The binder covers a patch of beta strands and neighboring loops, where exposed hydrophobic side chains lie among charged and polar ones. This surface belongs to the autoproteolytic subunit of bacterial DNA polymerase V, an error-prone translesion polymerase. The binder is a nanobody, numbered sequentially rather than by an antibody scheme.

Target: MTDKPESDDFPPLMASSVMAGFPSPAEQYIDTKLDLNRLLAPHAAATFFVRASGDSMTGVGIHSGDILVVDRSLEAVDGSIVIAAVDNDFTVKRLRKTPRRICLESANPEFADIELSSESELRLFGVVTAVIHRFVRLK

Starting binder: QLQLVESGGGLVQAGGSLRLSCTASGSTVIMGWFRQGPGKEREFVAYILVPLDETYYADSVKGRFTISRDNAKNTLYLQMNSLKSEDTAVYYCAAVSPYDVEKQVWGKGTRVTVSS

The two are predicted to dock like this:
Amino acid sequence: MTDKPESDDFPPLMASSVMAGFPSPAEQYIDTKLDLNRLLAPHAAATFFVRASGDSMTGVGIHSGDILVVDRSLEAVDGSIVIAAVDNDFTVKRLRKTPRRICLESANPEFADIELSSESELRLFGVVTAVIHRFVRLK
Amino acid sequence: QLQLVESGGGLVQAGGSLRLSCTASGSTVIMGWFRQGPGKEREFVAYILVPLDETYYADSVKGRFTISRDNAKNTLYLQMNSLKSEDTAVYYCAAVSPYDVEKQVWGKGTRVTVSS
């Protein structure tokens, strides 16, 4: 079965009020139902989820235990948050890719960046496109 | 916690084949093989990105080694063909849990010796 639920099965995304005399946000907003799969995984065949650990990326809102949405179809560019391996170690970091330098930056000043030596191998496993941070643990 | 158990190592003549196995005790998002030869540092061999069934190989083994897995047995395989003496090493299974992406777990290793 490949059919998706109809849109009326999804919870609504509430829109802003309309300014008088202008098109409303609702008129520019052609779908008032929120399908989280479409929002978070538009490239479902190239998307997977993992949990982050540690504090090295708190500056971009990633906290230990958060669910990361990872998309393999995206090209990682300067500033992308990526799942990567350097040599034998996996990590979540910001890719810094400038003409002068390629490195993996932490988003927390208490954590060191990972500098790439000429002998290091950088492997990218995908671009982190979203973070799901839950305040309440649902059973 | 995630545990990995390797098997399948042994003595084989150059040009021969071996198949390594690694059984995982829990869910994985990335599984792979690394090896450490005598007097050398541990090096990457191959891995599979489990949710997307995508494989990656070190250049030194491309075309000779094949990584695969059996979901029903939760077991990772490394089929090693056309073995060379430089393939002699302890082979380690490694995996990353989907519940802690920065925590890599290692097996105890299985020894492969390729004789001339």
């Amino acid at each position: 079965m490949t059919d998706k639920p109809e849109s009326d099965d999804f919870p609504p995304l509430m829109a802003s009020s309309v300014m008088a005399g202008f098109p409303s946000p609702a008129e520019q907003y052609i779908d008032t139902k929120l399908d989280l799969n479409r929002l978070l995984a538009p490239h479902a065949a190239a998307t997977f989820f993992v949990r982050a650990s540690g504090d090295s990326m708190t500056g971009v809102g990633i906290h230990s235990g958060d669910i990361l949405v990872v998309d393999r179809s995206l090209e990682a560019v300067d500033g992308s948050i990526v799942i990567a391996a350097v040599d034998n170690d996996f990590t979540v970091k910001r890719l810094r890719k400038t003409p002068r330098r390629i490195c993996l930056e932490s988003a927390n000043p208490e954590f060191a960046d990972i500098e790439l030596s000429s002998e290091s191998e950088l492997r990218l496993f995908g671009v982190v496109t979203a973070v799901i941070h839950r305040f309440v643990r649902l059973k | 916690q995630l545990q990995l158990v390797e098997s399948g190592g042994g003595l084989v003549q150059a040009g021969g084949s071996l198949r390594l196995s690694c059984t995982a005790s829990g869910s994985t998002v990335i599984m792979g093989w690394f090896r450490q030869g005598p007097g050398k540092e541990r090096e990457f061999v191959a891995y599979i990105l489990v949710p997307l069934d995508e494989t990656y190989y070190a250049d030194s083994v491309k075309g000779r080694f094949t990584i695969s897995r059996d979901n029903a047995k939760n077991t990772l395989y490394l089929q090693m063909n056309s073995l060379k003496s430089e393939d002699t090493a302890v082979y380690y299974c490694a995996a990353v849990s989907p519940y802690d992406v920065e925590k890599q777990v290692w097996g105890k290793g299985t020894r492969v010796t390729v004789s001339s």

All structures and outcomes here come from computational prediction, not from measurement.

## Variant 1

Problem: Binder Leu52 rests against target Ala46, Phe48 and Arg72, and binder Glu54 forms a salt bridge with that arginine. Does L52F/E54D make a better or a worse binder?

Solution: A better one is predicted, and it becomes the best design so far. Phe52 keeps leucine's partners and adds target Ala45 and Thr47, while the shorter Asp54 retains the salt bridge and packs against Arg72. The ring may cover this patch more fully, though either replacement could be responsible.

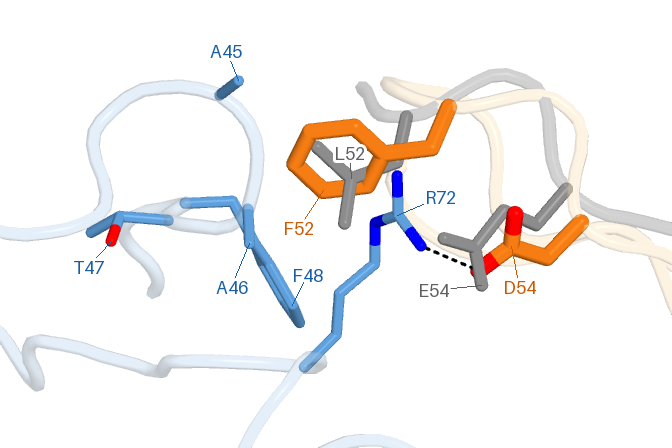
L52F/E54D beside target Ala45 to Phe48 and Arg72, with old side chains gray, new ones orange and target residues blue. These views use one predicted model apiece and draw its polar contacts as dashes; the description keeps to bonds found in a majority of the models.

## Variant 2

Problem: Binder Leu49 touches target Phe48 and Arg72. Is L49F worth making?

Solution: Probably not in this design, as binding is predicted to fall sharply. No reliable complex emerges, so contacts cannot explain the loss.

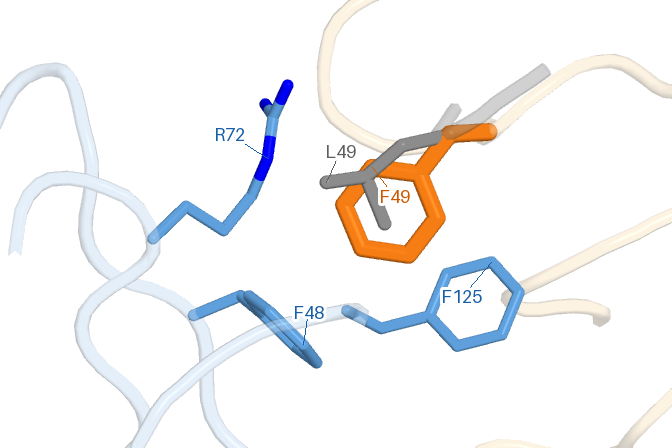
L49F near target Phe48, Arg72 and Phe125.

## Variant 3

Problem: Binder Val29 lies against target Phe48 and Val50. With V29F, does the binder hold on any differently?

Solution: Yes, its modelled hold weakens. Phe29 touches the same two residues, so the extra bulk gains no new partner and may fit less comfortably.

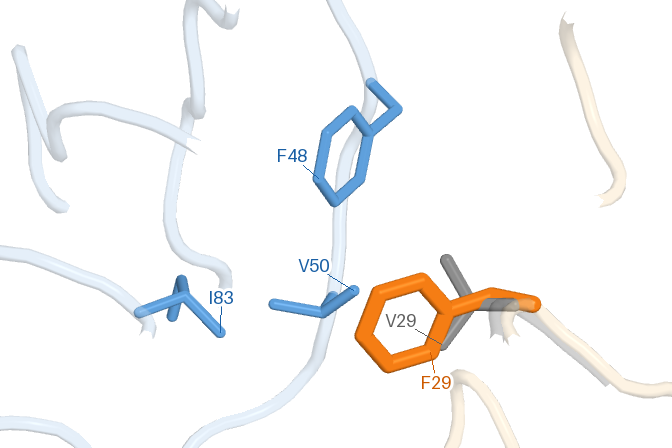
V29F near target Phe48, Val50 and Ile83.

## Variant 4

Problem: Binder Phe52 covers target Ala45 to Phe48 and Arg72, binder Tyr56 meets target Arg123 and Phe125, and binder Asp100 hydrogen-bonds to target Ser53. Suppose F52I/Y56D/D100Y is present. Is the binder poorer?

Solution: Yes, it is predicted to be poorer, and its placement is uncertain. Removing two packed aromatic rings is a plausible cause, but the three effects cannot be separated.

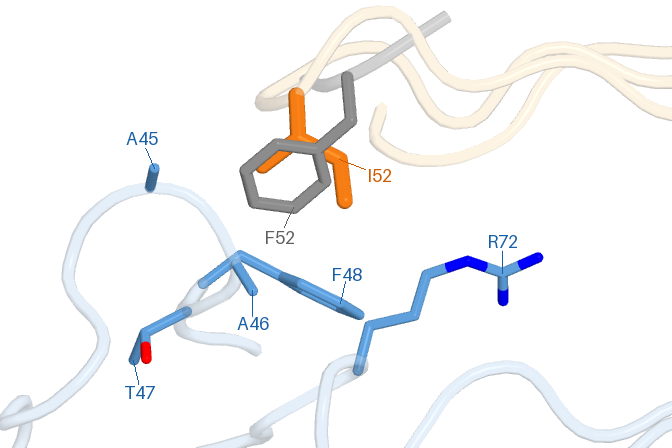
F52I beside target Ala45 to Phe48 and Arg72.

## Variant 5

Problem: Binder Val29 and Leu49 share target Phe48, and touch target Val50 and Arg72 respectively. Does V29F/L49F improve or worsen the binder?

Solution: Predicted binding worsens. Phe29 adds target Ile83 and Phe49 adds target Phe125, but some packing elsewhere against target Thr47, Arg72 and Asn88 disappears. The two rings may shift the binder at its other residues' expense.

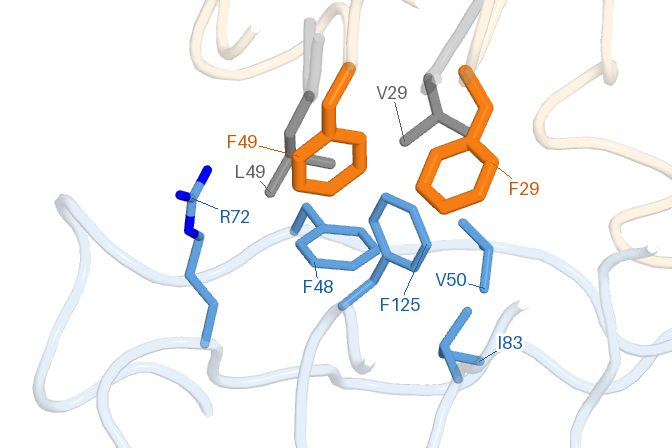
V29F/L49F among target Phe48, Val50, Arg72, Ile83 and Phe125.

## Variant 6

Problem: Binder Val29 contacts target Phe48 and Val50, while binder Gln104 touches target Phe90 and hydrogen-bonds to the backbone of target Asn88. Is V29F/Q104K worthwhile?

Solution: Probably not, since binding is expected to drop. Lys104 keeps the hydrogen bond and gains a salt bridge to target Asp89, but binder Tyr47, Leu49 and Asp54 each lose some packing. V29F is unfavorable alone and may mask any benefit from the lysine.

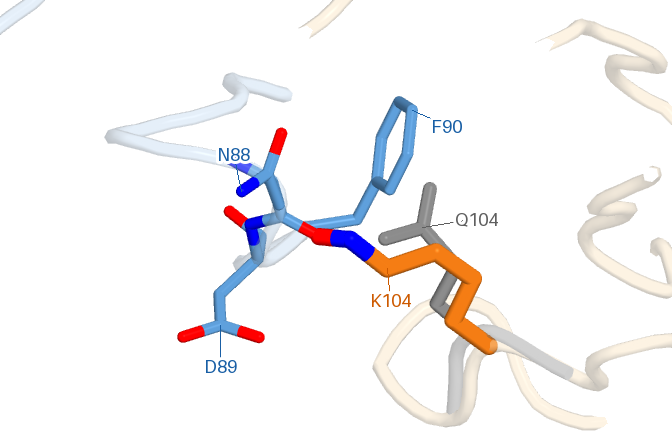
Q104K beside target Asn88, Asp89 and Phe90.

## Variant 7

Problem: Binder Ile30 and Tyr47 both meet target Phe90 and Phe125, and binder Pro98 makes a backbone hydrogen bond with target Arg51. Does I30L/Y47R/P98A change the binder's grip?

Solution: Yes, the predicted grip is far weaker, with no dependable binding position. Putting a charged arginine in place of a ring on this hydrophobic patch is one possible cause.

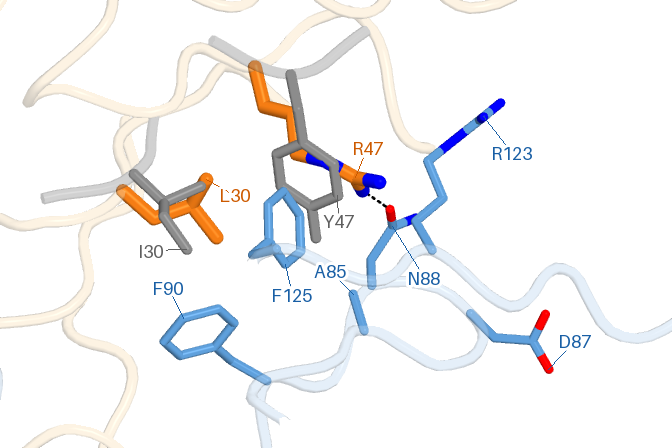
I30L/Y47R near target Ala85, Asn88, Phe90, Arg123 and Phe125.

## Variant 8

Problem: Binder Leu49 touches target Phe48 and Arg72, binder Val101 meets target Val50, Arg51 and Ile83, and binder Gln104 contacts target Asn88 and Phe90. Suppose the design carries L49F/V101I/Q104K. Does it bind more poorly?

Solution: No, it is predicted to bind better and becomes the best design so far. Phe49 adds target Phe125, Ile101 trades target Arg51 for Val92, and Lys104 pairs with target Asp89. Binder Val29 largely leaves the interface.

Fuller hydrophobic packing and the new salt bridge probably help, but no single replacement can take the credit. Because L49F alone fares badly, its effect appears to depend on its companions.

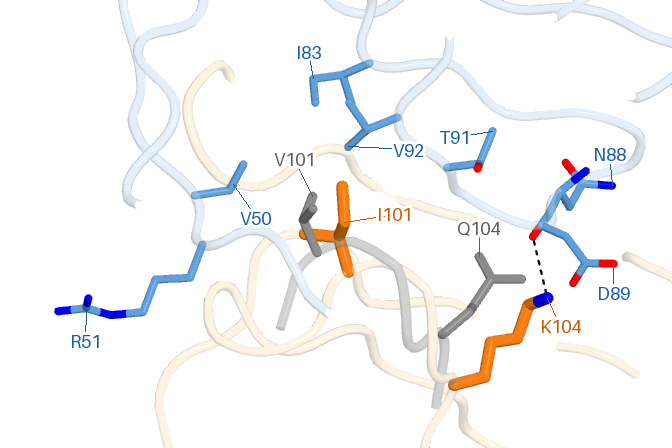
V101I/Q104K with target Val50, Ile83, Asn88, Asp89 and Val92.

## Variant 9

Problem: Binder Ile30 touches target Phe90, and binder Ile101 sits against target Val50, Ile83 and Val92. Is I30S/I101V a better or a worse binder?

Solution: Neither, as predicted binding stays comparable, and the variant is not kept. Ser30 still touches Phe90, while Val101 reaches only Val50. The replacements may both be neutral, or they may offset each other.

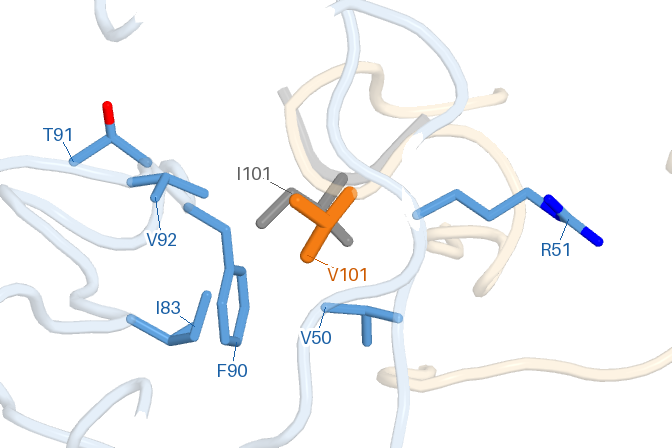
I101V near target Val50, Ile83, Phe90 and Val92.

## Variant 10

Problem: Binder Ile101 spans target Val50, Ile83 and Val92, whereas binder Lys103 has no lasting target partner. Is I101V/K103R worth adopting?

Solution: Probably not, because computed binding declines. Val101 again keeps only Val50, and Arg103 finds no stable contact. The shorter side chain at 101 is the likelier cause, though it is not tested alone.

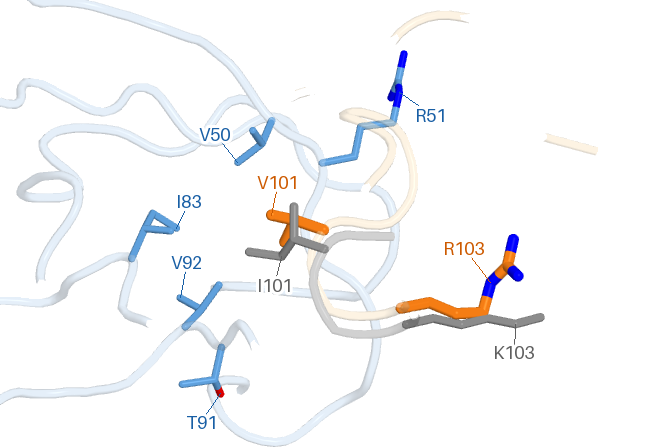
I101V/K103R with target Val50, Ile83 and Val92.

## Variant 11

Problem: Binder Phe49 meets target Phe48, Arg72 and Phe125, and binder Pro51 shares Phe48. Binder Glu102 hydrogen-bonds to target Thr91 and the Val92 backbone, and pairs with target Lys93. Does F49V/P51L/E102L alter the binder's hold?

Solution: Yes, it is predicted to lose much of its hold, and no trustworthy complex forms. Leucine cannot supply glutamate's polar bonds, which may contribute alongside the changes around target Phe48.

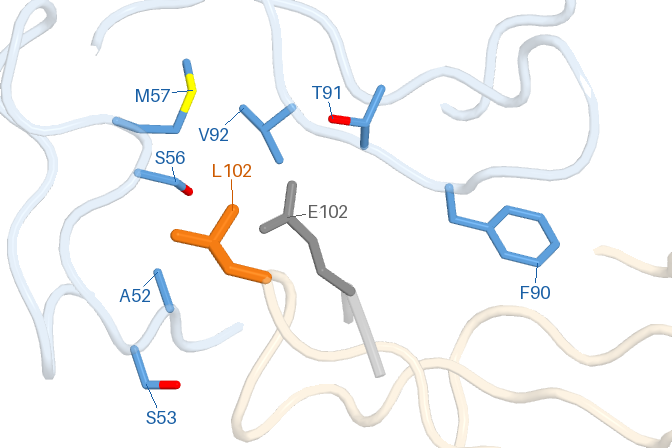
E102L near target Ser53, Phe90, Thr91 and Val92.

## Variant 12

Problem: Binder Tyr47 contacts target Asn88, Phe90, Arg123 and Phe125. Binder Ile101 and Glu102 together engage target Val50, Ile83 and Thr91 to Lys93. Suppose Y47H/I101Q/E102S is introduced. Is the binder poorer?

Solution: Yes, far poorer by prediction, with its position unresolved. The variant probably gives up both hydrophobic packing and the salt bridge to Lys93.

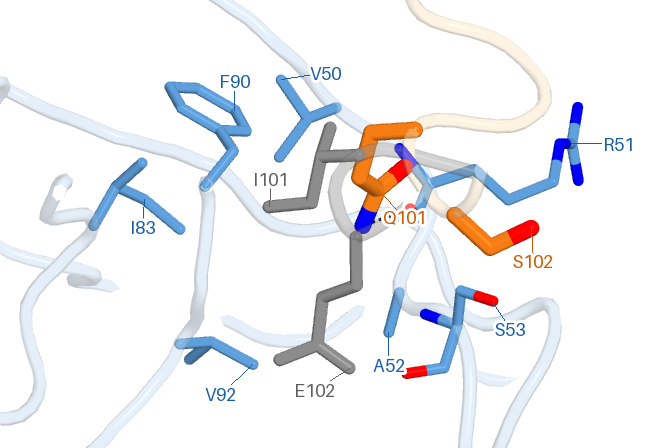
I101Q/E102S near target Val50, Ser53, Ile83 and Val92.

## Variant 13

Problem: Binder Val29 grazes target Val50, binder Phe52 covers target Ala46, Phe48 and Arg72, and binder Asp100 hydrogen-bonds to target Ser53. Does V29T/F52N/D100E give a better or a worse binder?

Solution: A much worse one is predicted, and it cannot be placed with confidence. A small, polar asparagine is unlikely to replace the ring's packing, although the other replacements may also matter.

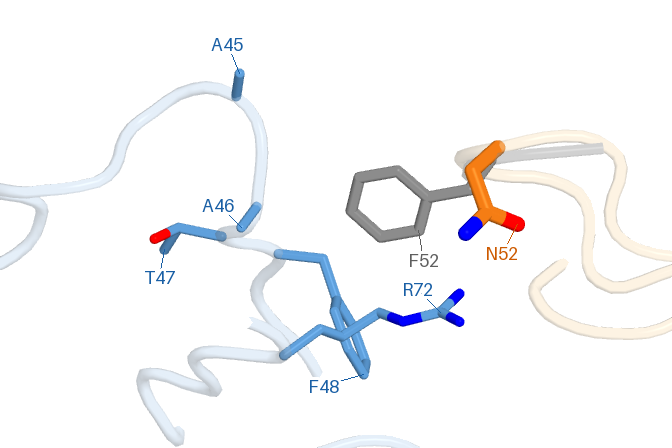
F52N, overlaid on the earlier design's pose, beside target Ala45 to Phe48 and Arg72.

## Variant 14

Problem: Binder Val29 brushes target Val50, binder Pro51 rests on target Phe48, and binder Ile101 meets target Val50, Ile83 and Val92. Is V29I/P51D/I101P worth a try?

Solution: Probably not, as predicted binding drops steeply and no convincing arrangement emerges. Asp51 would put a charge against a hydrophobic ring, and Pro101 may distort the binding loop.

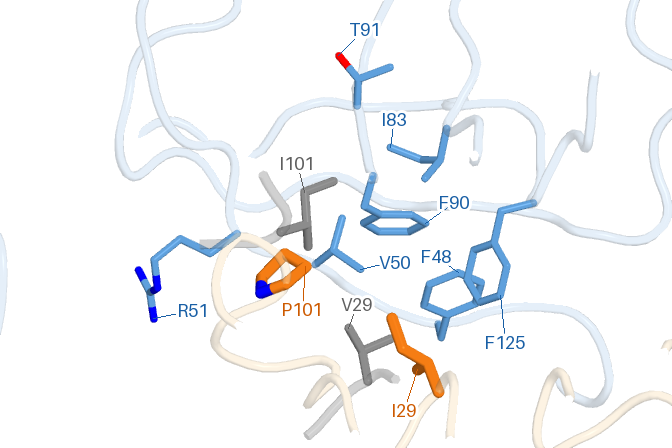
V29I/I101P near target Phe48, Val50, Arg51 and Ile83.

## Variant 15

Problem: Binder Tyr56 lies against target Arg123 and Phe125. With Y56D swapped in, does the binder hold on differently?

Solution: Yes, its modelled hold is far weaker. Asp56 makes no lasting contact, despite the chance to pair with Arg123. Binder Tyr47 also loses its hydrogen bond to that arginine and its packing against target Asn88 and Phe90. The ring at 56 seems both to cover the target and to support Tyr47.

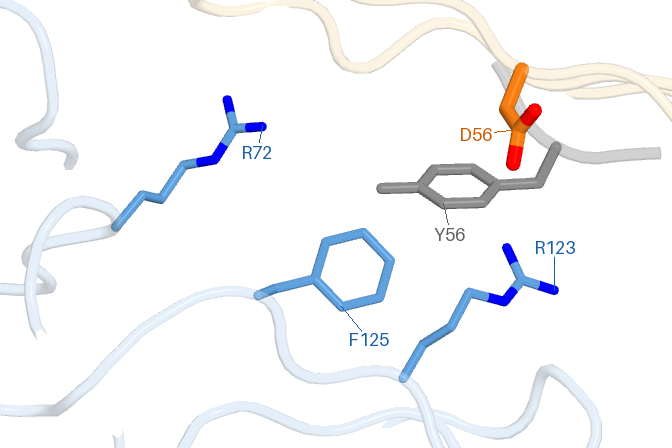
Y56D near target Arg72, Arg123 and Phe125.

## Variant 16

Problem: Binder Ile30 contacts target Phe90. Suppose I30S is the only replacement. Does the binder become poorer?

Solution: No, it is predicted to improve and becomes the best design so far. Ser30 still touches Phe90, which binder Phe49 and Ile101 now reach too, although Phe49 leaves target Arg72 and binder Tyr47 loses its hydrogen bond to target Arg123. The smaller residue may let its neighbors close around Phe90. This result also suggests that I101V cancels the gain in variant 9.

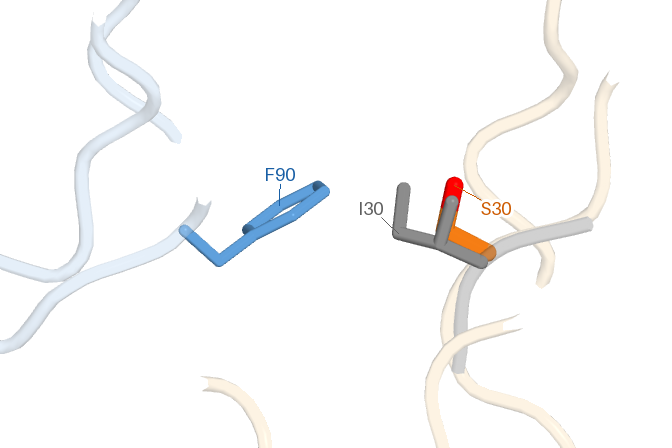
I30S beside target Phe90.

## Variant 17

Problem: Binder Phe49 sits among target Phe48, Phe90 and Phe125, and binder Phe52 touches target Ala46, Phe48 and Arg72. Does F49Y/F52W make the binder better or worse?

Solution: Far worse, according to the prediction. Tyr49 keeps the same partners, and Trp52 adds target Ala45 and Thr47, including a hydrogen bond to the Ala45 backbone. Binder Asp100 and Ile101 lose some packing, but the contacts hardly explain so large a drop. Burying a hydroxyl among phenylalanines may be costly.

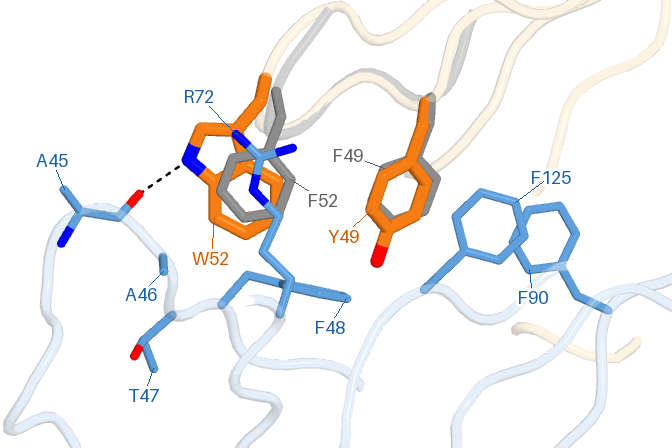
F49Y/F52W with target Ala45 to Phe48, Arg72, Phe90 and Phe125.

## Variant 18

Problem: Binder Val29 only skims target Val50, and binder Pro98 shares a backbone hydrogen bond with target Arg51. Is V29Y/P98V worth making?

Solution: Probably not, since weaker binding is expected. Tyr29 gains hydrogen bonds to the backbone of target Phe49 and Arg51, but Val98 loses proline's bond, and binder Ile101 leaves target Ile83 and Val92. Proline may be shaping this loop, or the bulky tyrosine may displace it.

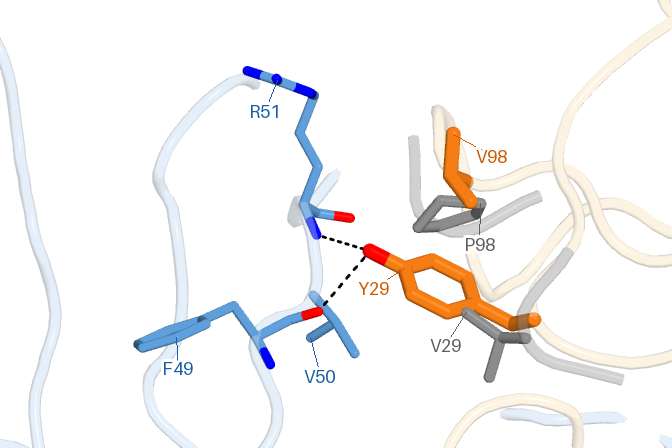
V29Y/P98V beside target Phe49, Val50 and Arg51.

## What this target wants

The best design overall is variant 16, which carries I30S/L49F/L52F/E54D/V101I/Q104K and is predicted to bind far better than the starting binder.

Final binder: QLQLVESGGGLVQAGGSLRLSCTASGSTVSMGWFRQGPGKEREFVAYIFVPFDDTYYADSVKGRFTISRDNAKNTLYLQMNSLKSEDTAVYYCAAVSPYDIEKKVWGKGTRVTVSS

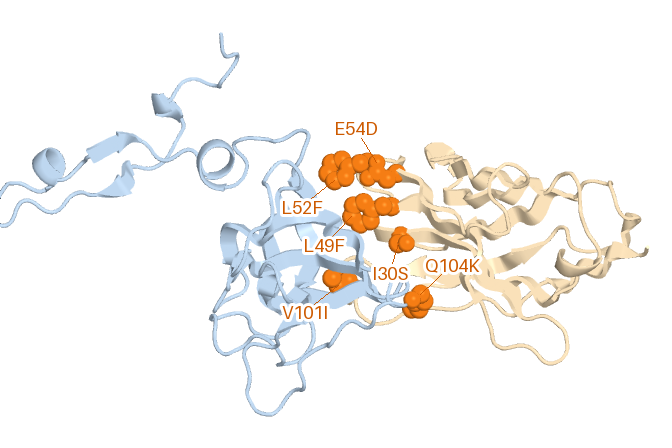
The final complex, with the target pale blue, the binder pale orange and side chains that differ from the start as orange spheres.

The predictions favor aromatic cover for target Phe48, Phe90 and Phe125, supplied by binder Tyr47, Phe49, Phe52 and Tyr56. The evidence is most direct for Tyr56, while Phe49 succeeds only in designs that also carry Lys104 and is first accepted together with Ile101. Isoleucine appears preferable to valine at binder position 101, where it reaches target Val50, Ile83, Phe90 and Val92, and a small serine is preferred to isoleucine at 30.

Around this core, the favored design pairs binder Asp54 with target Arg72, binder Glu102 with target Lys93, and binder Lys104 with target Asp89. It also keeps hydrogen bonds from binder Pro98 and Asp100 to target Arg51 and Ser53 respectively.

The predictions argue against large rings at binder position 29 and aspartate at 56. Less certainly, because the replacements come in groups, they discourage removing the rings at 47 and 52, enlarging 49 and 52 together, or giving up Pro51, Pro98 or Glu102. Added contacts are no guarantee of better predicted binding, especially when neighboring residues lose theirs.